Client: The target is a DNA-binding protein from Anaerolineae, possibly just one domain of it, and the binder is a 92-residue minibinder.

Target sequence: MPMHKNEDLHDCLTAVLTAQEAATLWGLSRNAVSDACRRGALRGRKSEKTWLVTVLDMLVYQRGRYWPDSIPDEIRPALDQAIAFMKDAE

Starting binder: SRRRRKIVRLLQYLAQPYILNRILGPKAFPMDDAFFDRVEREAREAATDPESREAFEKFKRGLDFIRRVANNPGADFREAVRETARFIAEIQ

Backbone model:
Amino acid sequence: MPMHKNEDLHDCLTAVLTAQEAATLWGLSRNAVSDACRRGALRGRKSEKTWLVTVLDMLVYQRGRYWPDSIPDEIRPALDQAIAFMKDAE
Amino acid sequence: SRRRRKIVRLLQYLAQPYILNRILGPKAFPMDDAFFDRVEREAREAATDPESREAFEKFKRGLDFIRRVANNPGADFREAVRETARFIAEIQ
Repeated sequence: MPMHKNEDLHDCLTAVLTAQEAATLWGLSRNAVSDACRRGALRGRKSEKTWLVTVLDMLVYQRGRYWPDSIPDEIRPALDQAIAFMKDAE
Repeated sequence: SRRRRKIVRLLQYLAQPYILNRILGPKAFPMDDAFFDRVEREAREAATDPESREAFEKFKRGLDFIRRVANNPGADFREAVRETARFIAEIQ
């Protein structure tokens, strides 16, 4: 079965979130997301007074960290596939 | 509380497979009625005091929203993800 079309994939991966929105979705504190951006561990862009990250940025960051409560074994294969797909696109 | 925090995590759990399915396609992680019923049951079982019962009612609204957008291929991804974040934040 074919994967998502490149246009739809690009729209999903490039969706921009504030640090607070990303923290809320991934079960982190806003400070954890902001500090990770500042350290360079999470790619982000500071715009005015807040960090902005994409869905792609968060998936790459999640790959280097595992949250047992937030990455159930049953979705792990799909996450690994998405991470592998992103590496091919770089 | 610990119970409210668990209910929050269950809603966050629903958000992740939705995001992955939009990236990889809807068959990457089947979000069928059995899946949603299982997650709702876990949240209901955690809701044993007044605070967690209130959190569960907010959780149900978030779950219903995610179920709707997961069943709608035309849903706007950016808006669905941001609205999901709003539902989660409301419980916290």

What is the site like?

Consultant: It is largely helical and hydrophobic. The binder's helix 1 meets target L9, L13, W26, I75 and L79, while helix 4 covers target A15, L25 and V55. Target E21, D69 and E74 offer salt bridges. All structures and binding changes here are computed predictions, with no measurement to confirm them.

Client: What does the first trial, A28E, do?

Consultant: Predicted binding is unchanged. In a binder loop, alanine only grazes target A78, and glutamate finds no lasting partner. Binder R38 also loses its salt bridge to target E74. The start remains the running best.

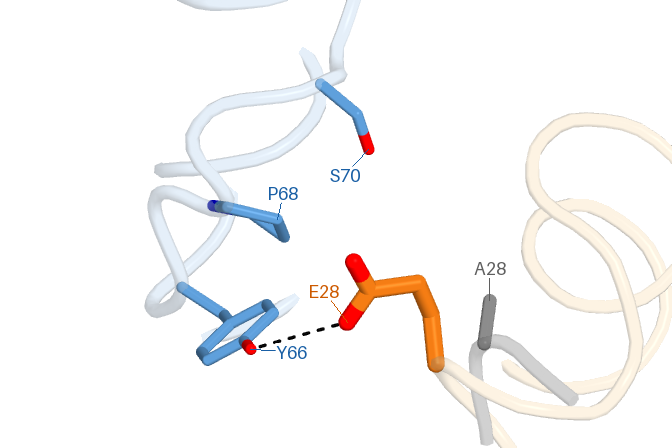
A28E near target Y66, P68 and S70, with the old binder overlaid on the new pose, the old side chain gray, the new orange and target residues blue. The close-ups each come from a single predicted structure, whose polar contacts are dashed; only those that persist from model to model count as bonds in the text.

Client: What about I23F in helix 1?

Consultant: It leaves predicted binding level and is not kept. Isoleucine rests against target L9 and L13, whereas the larger ring reaches target M3, L9, C12, L56, A82 and F85. Binder I19 and L20 also gain target L59, and V81 gains target L17. The contacts don't explain why this brings no benefit.

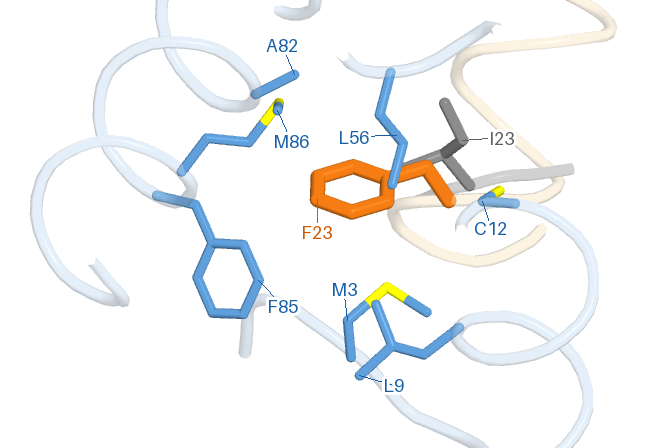
I23F among target M3, L9, C12, L56, A82, F85 and M86.

Client: And L20F, A28E and V81L together?

Consultant: Predicted binding improves, making this the running best. In helix 1, position 20 trades target A78 and L79 for L59 and W67. In helix 4, position 81 moves from target L25 to L17. E28 has no stable contact. As the pose shifts, binder A85 gains target T24, Y13 loses its hydrogen bond to target E74, and L24 leaves target Q81 and A82.

The larger hydrophobic side chains may fill the site better. Since A28E alone is neutral, they are the likelier cause, but neither is isolated.

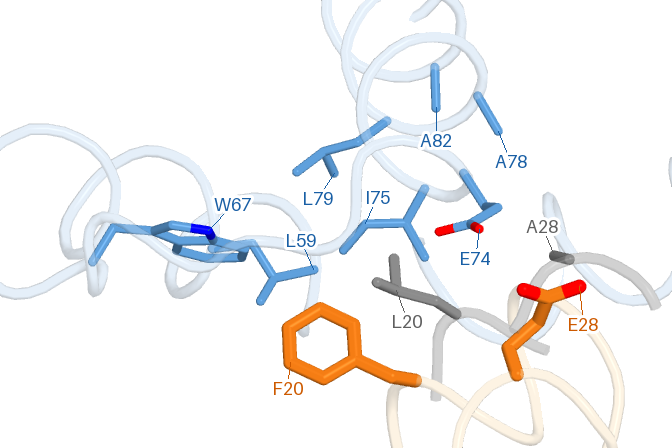
L20F and A28E with target L59, W67, E74, I75, A78, L79 and A82.

Client: How does P17S fare on that background?

Consultant: It improves predicted binding and joins the running best. Neither proline nor serine holds a target contact, but the neighboring binder Q16 gains a hydrogen bond to the backbone of target L25. Proline lacks the amide hydrogen that helices use for bonding, so removing it may let helix 1 settle and position Q16 better.

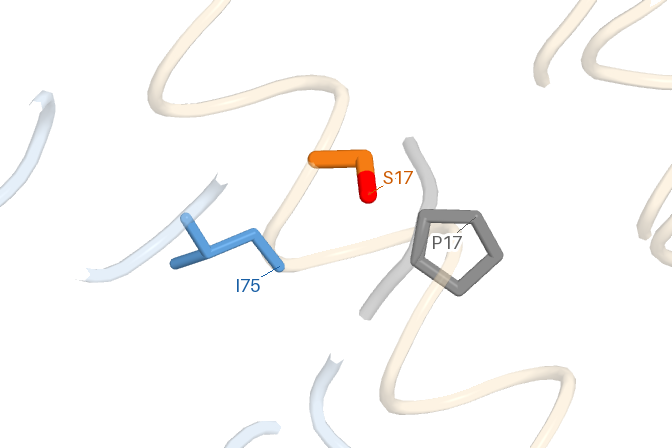
P17S near target I75.

Client: What happens with F29V, E42L and F87L?

Consultant: There is no change in predicted binding, so none is kept. The binder loop's F29 lies against target I75, a contact the shorter valine loses. Positions 42 in helix 2 and 87 in helix 4 engage the target neither before nor after.

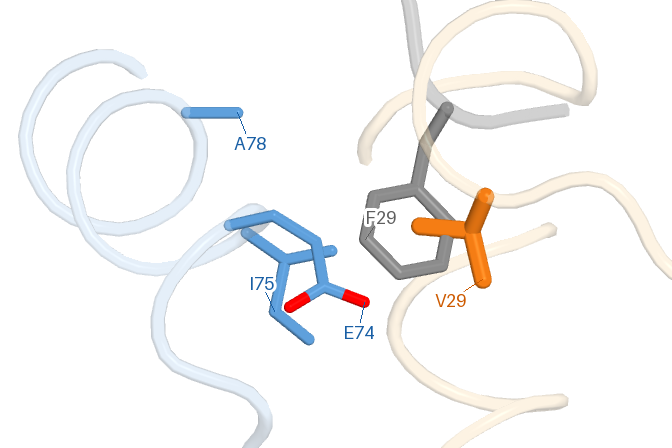
F29V beside target E74, I75 and A78.

Client: Does D64R matter?

Consultant: Predicted binding stays the same, as does the running best. The charge reverses in helix 3, where neither side chain has a target partner.

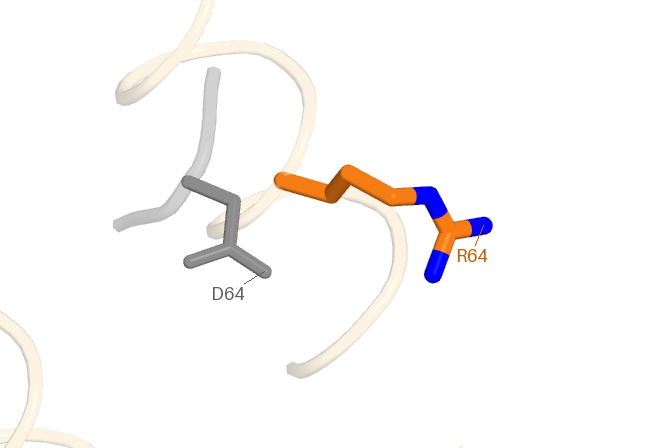
D64R, with no target residue close enough to draw.

Client: How about Q12R in helix 1?

Consultant: Predicted binding holds steady, and Q12 stays. Both side chains hydrogen-bond to the backbone of target T24, and arginine also touches target G27. Either seems able to supply the donor that a backbone carbonyl accepts.

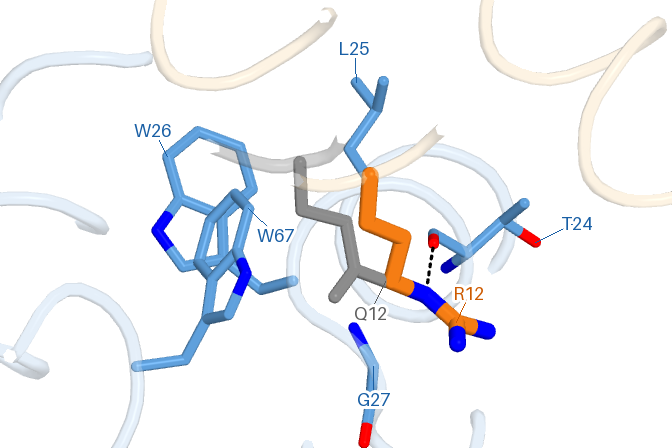
Q12R with target T24, L25, W26, G27 and W67.

Client: And E42L by itself?

Consultant: That trial leaves predicted binding unchanged and is set aside. Neither residue contacts the target, so the leucine probably has nothing there to bury itself against.

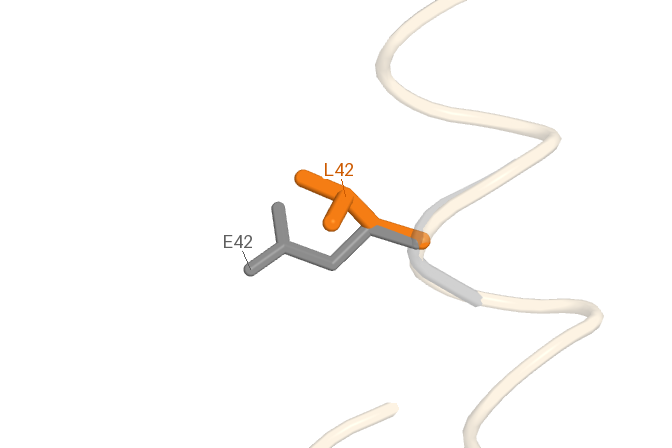
E42L, with the old binder overlaid on the new pose and no target residue near enough to show.

Client: What comes of I19T, F29G and L81M?

Consultant: Predicted binding is about the same, so the running best stands. Binder I19 in helix 1 leans on target W26, while the smaller, polar threonine only brushes target V55. Glycine gives up the loop's contact with target I75, and methionine at 81 meets target L25 instead of L17. The pose shifts too, so losses and gains may be cancelling.

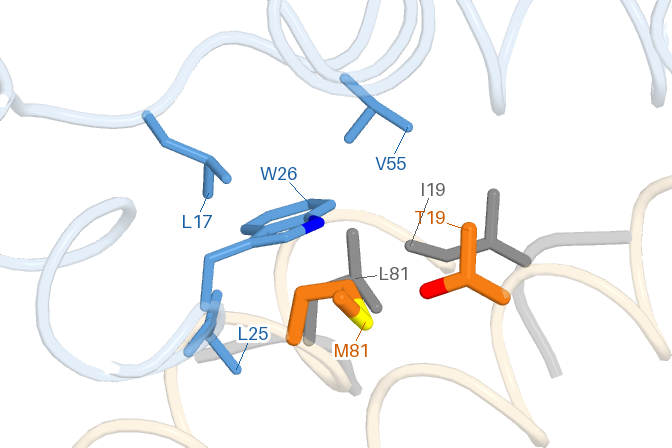
L81M and I19T with target L17, L25, W26 and V55.

Client: What about N21Y, R38A and F87L?

Consultant: Together they make no difference to predicted binding and are dropped. These positions, in helices 1, 2 and 4, lack firm target contacts in either form. R38's original salt bridge is already absent from the running best, so alanine has none to break.

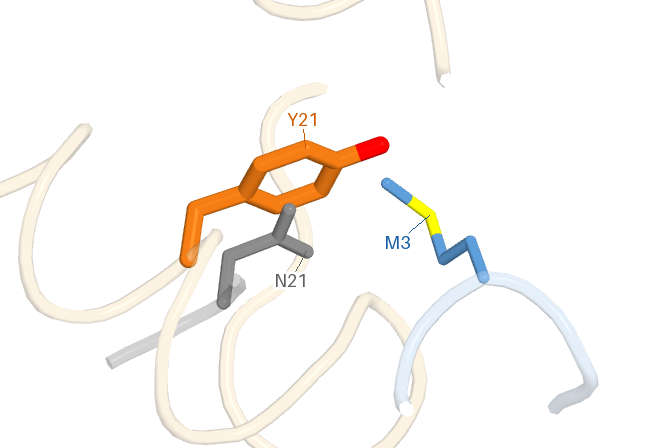
N21Y near target M3.

Client: And F87L alone?

Consultant: Again predicted binding is unchanged, and F87 stays. Although it belongs to helix 4, neither its ring nor the leucine takes hold of the target.

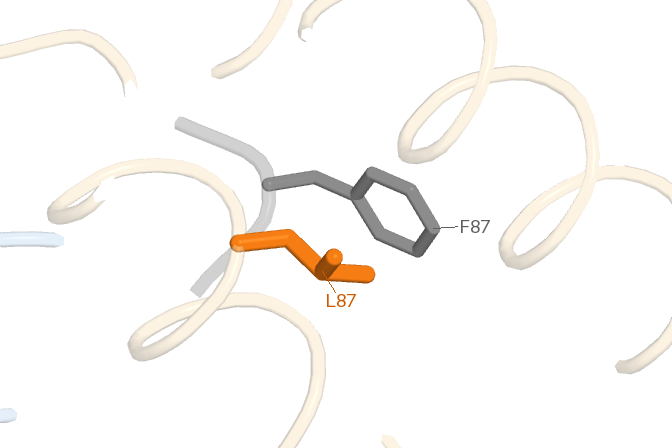
F87L, with no target residue within drawing range.

Client: What does S17W do?

Consultant: Predicted binding is level, and serine is retained. Tryptophan forms no lasting target contact either, and binder F77 loses touch with target V55. That such different residues perform alike suggests the earlier gain comes from removing proline.

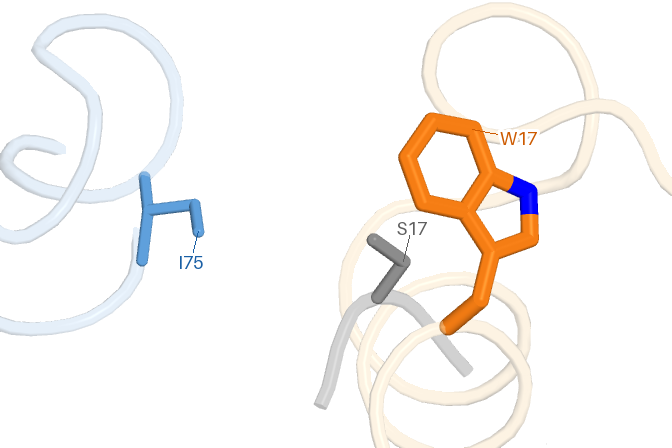
S17W near target I75.

Client: How does L24Y in helix 1 turn out?

Consultant: With predicted binding unchanged, it is not adopted. Leucine sits against target A78, while tyrosine merely skims target H4. The A78 contact therefore looks dispensable.

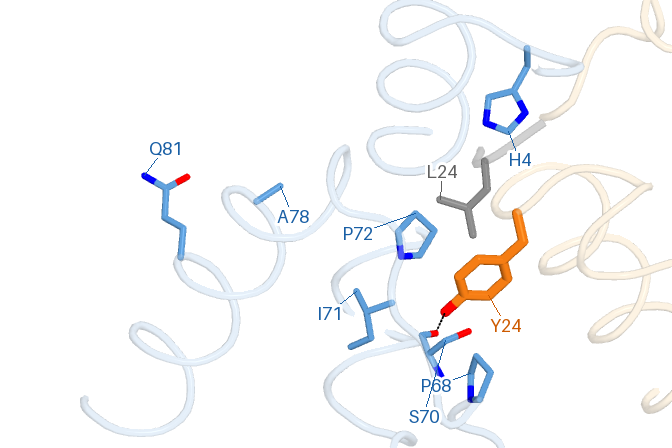
L24Y with target H4, P68, S70, I71, P72, A78 and Q81.

Client: And E28F?

Consultant: Predicted binding does not move, so E28 stays. The ring reaches target M3 and I75, where glutamate has no partner. Alanine, glutamate and phenylalanine all appear tolerated, suggesting this loop position contributes little.

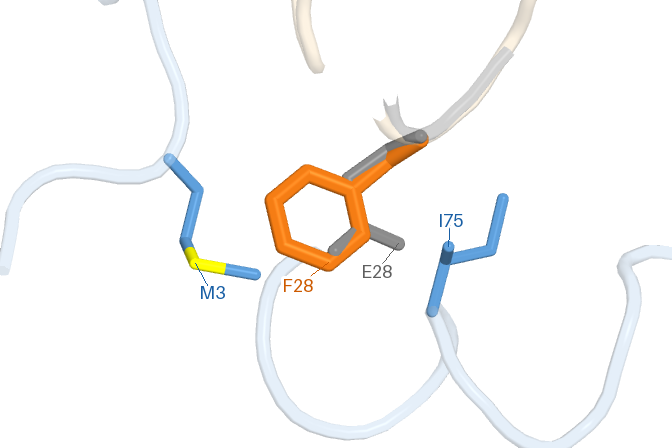
E28F with target M3 and I75, the old binder overlaid on the new pose.

Client: What about F20M?

Consultant: It leaves predicted binding unchanged, and F20 is kept. In the running best, the ring now nestles among target L59, I75 and L79. Methionine retains L59 and L79, so a flexible hydrophobic chain apparently serves as well as an aromatic one.

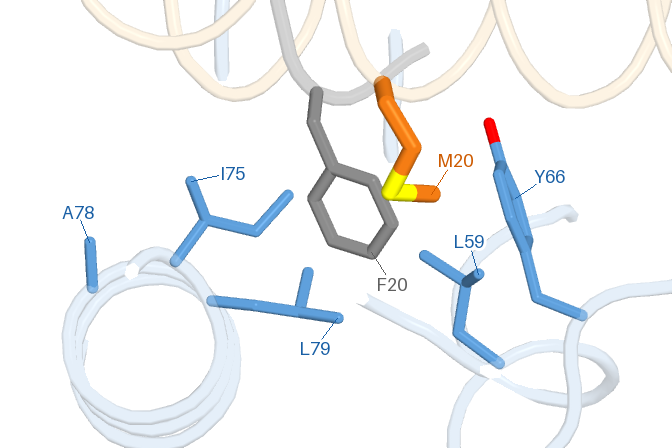
F20M among target L59, Y66, I75, A78 and L79.

Client: Does A89T in helix 4 change anything?

Consultant: Predicted binding is unaffected, and the mutation is left out. Both residues only graze target T24, and the added hydroxyl finds no target hydrogen bond.

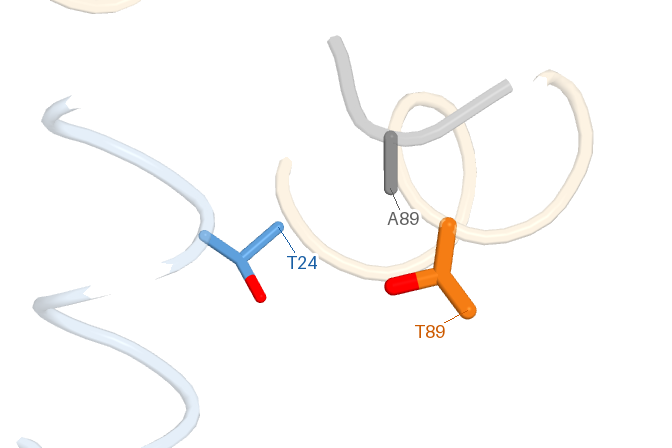
A89T beside target T24.

Client: And K27S?

Consultant: Predicted binding remains the same, so K27 stays. Neither residue at this loop position has a stable target contact, which probably makes the lost charge immaterial.

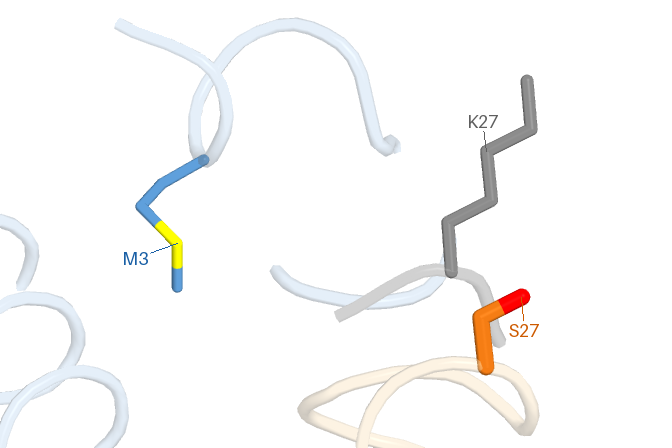
K27S near target M3.

Client: Which design is best overall?

Consultant: The one carrying P17S, L20F, A28E and V81L. Its predicted binding is greatly improved over the start, and its interface is modelled with confidence.

Final binder: SRRRRKIVRLLQYLAQSYIFNRILGPKEFPMDDAFFDRVEREAREAATDPESREAFEKFKRGLDFIRRVANNPGADFREALRETARFIAEIQ

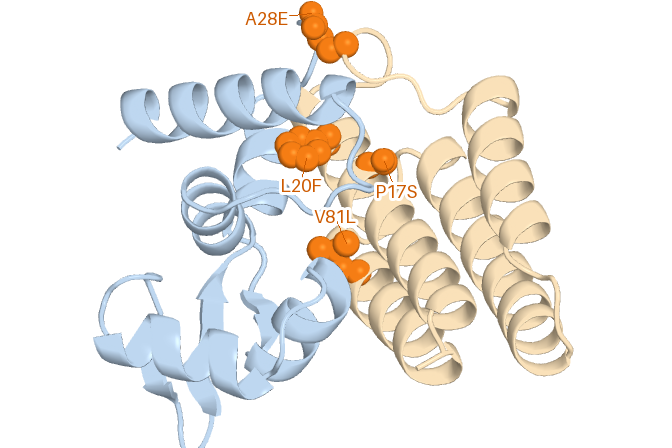
The whole final complex, with the target pale blue, the binder pale orange and side chains that differ from the start as orange spheres.

Client: So what does this target want from a binder?

Consultant: The predictions favor hydrophobic faces on helices 1 and 4. Binder position 20 suits phenylalanine or methionine against target L59 and L79, with I19 at target W26 and isoleucine or phenylalanine at 23 by target L9. On helix 4, F77 covers target C12, A15 and V55, L81 meets target L17, and T84, A85 and I88 surround target L25.

Polar side chains complete the modelled interface. Binder Q12, Q16 and R78 hydrogen-bond to the backbone at target T24, L25 and V16, respectively, while R22 and R82 form salt bridges with target D8 and E21. Several of these positions, including 16 and 77, are never varied, so their importance is inferred from contacts alone.

The predictions argue against proline at binder position 17. They give no reason to add bulk at 23, 24 or 28, or to rework positions without target contacts, such as 27, 42, 64 and 87.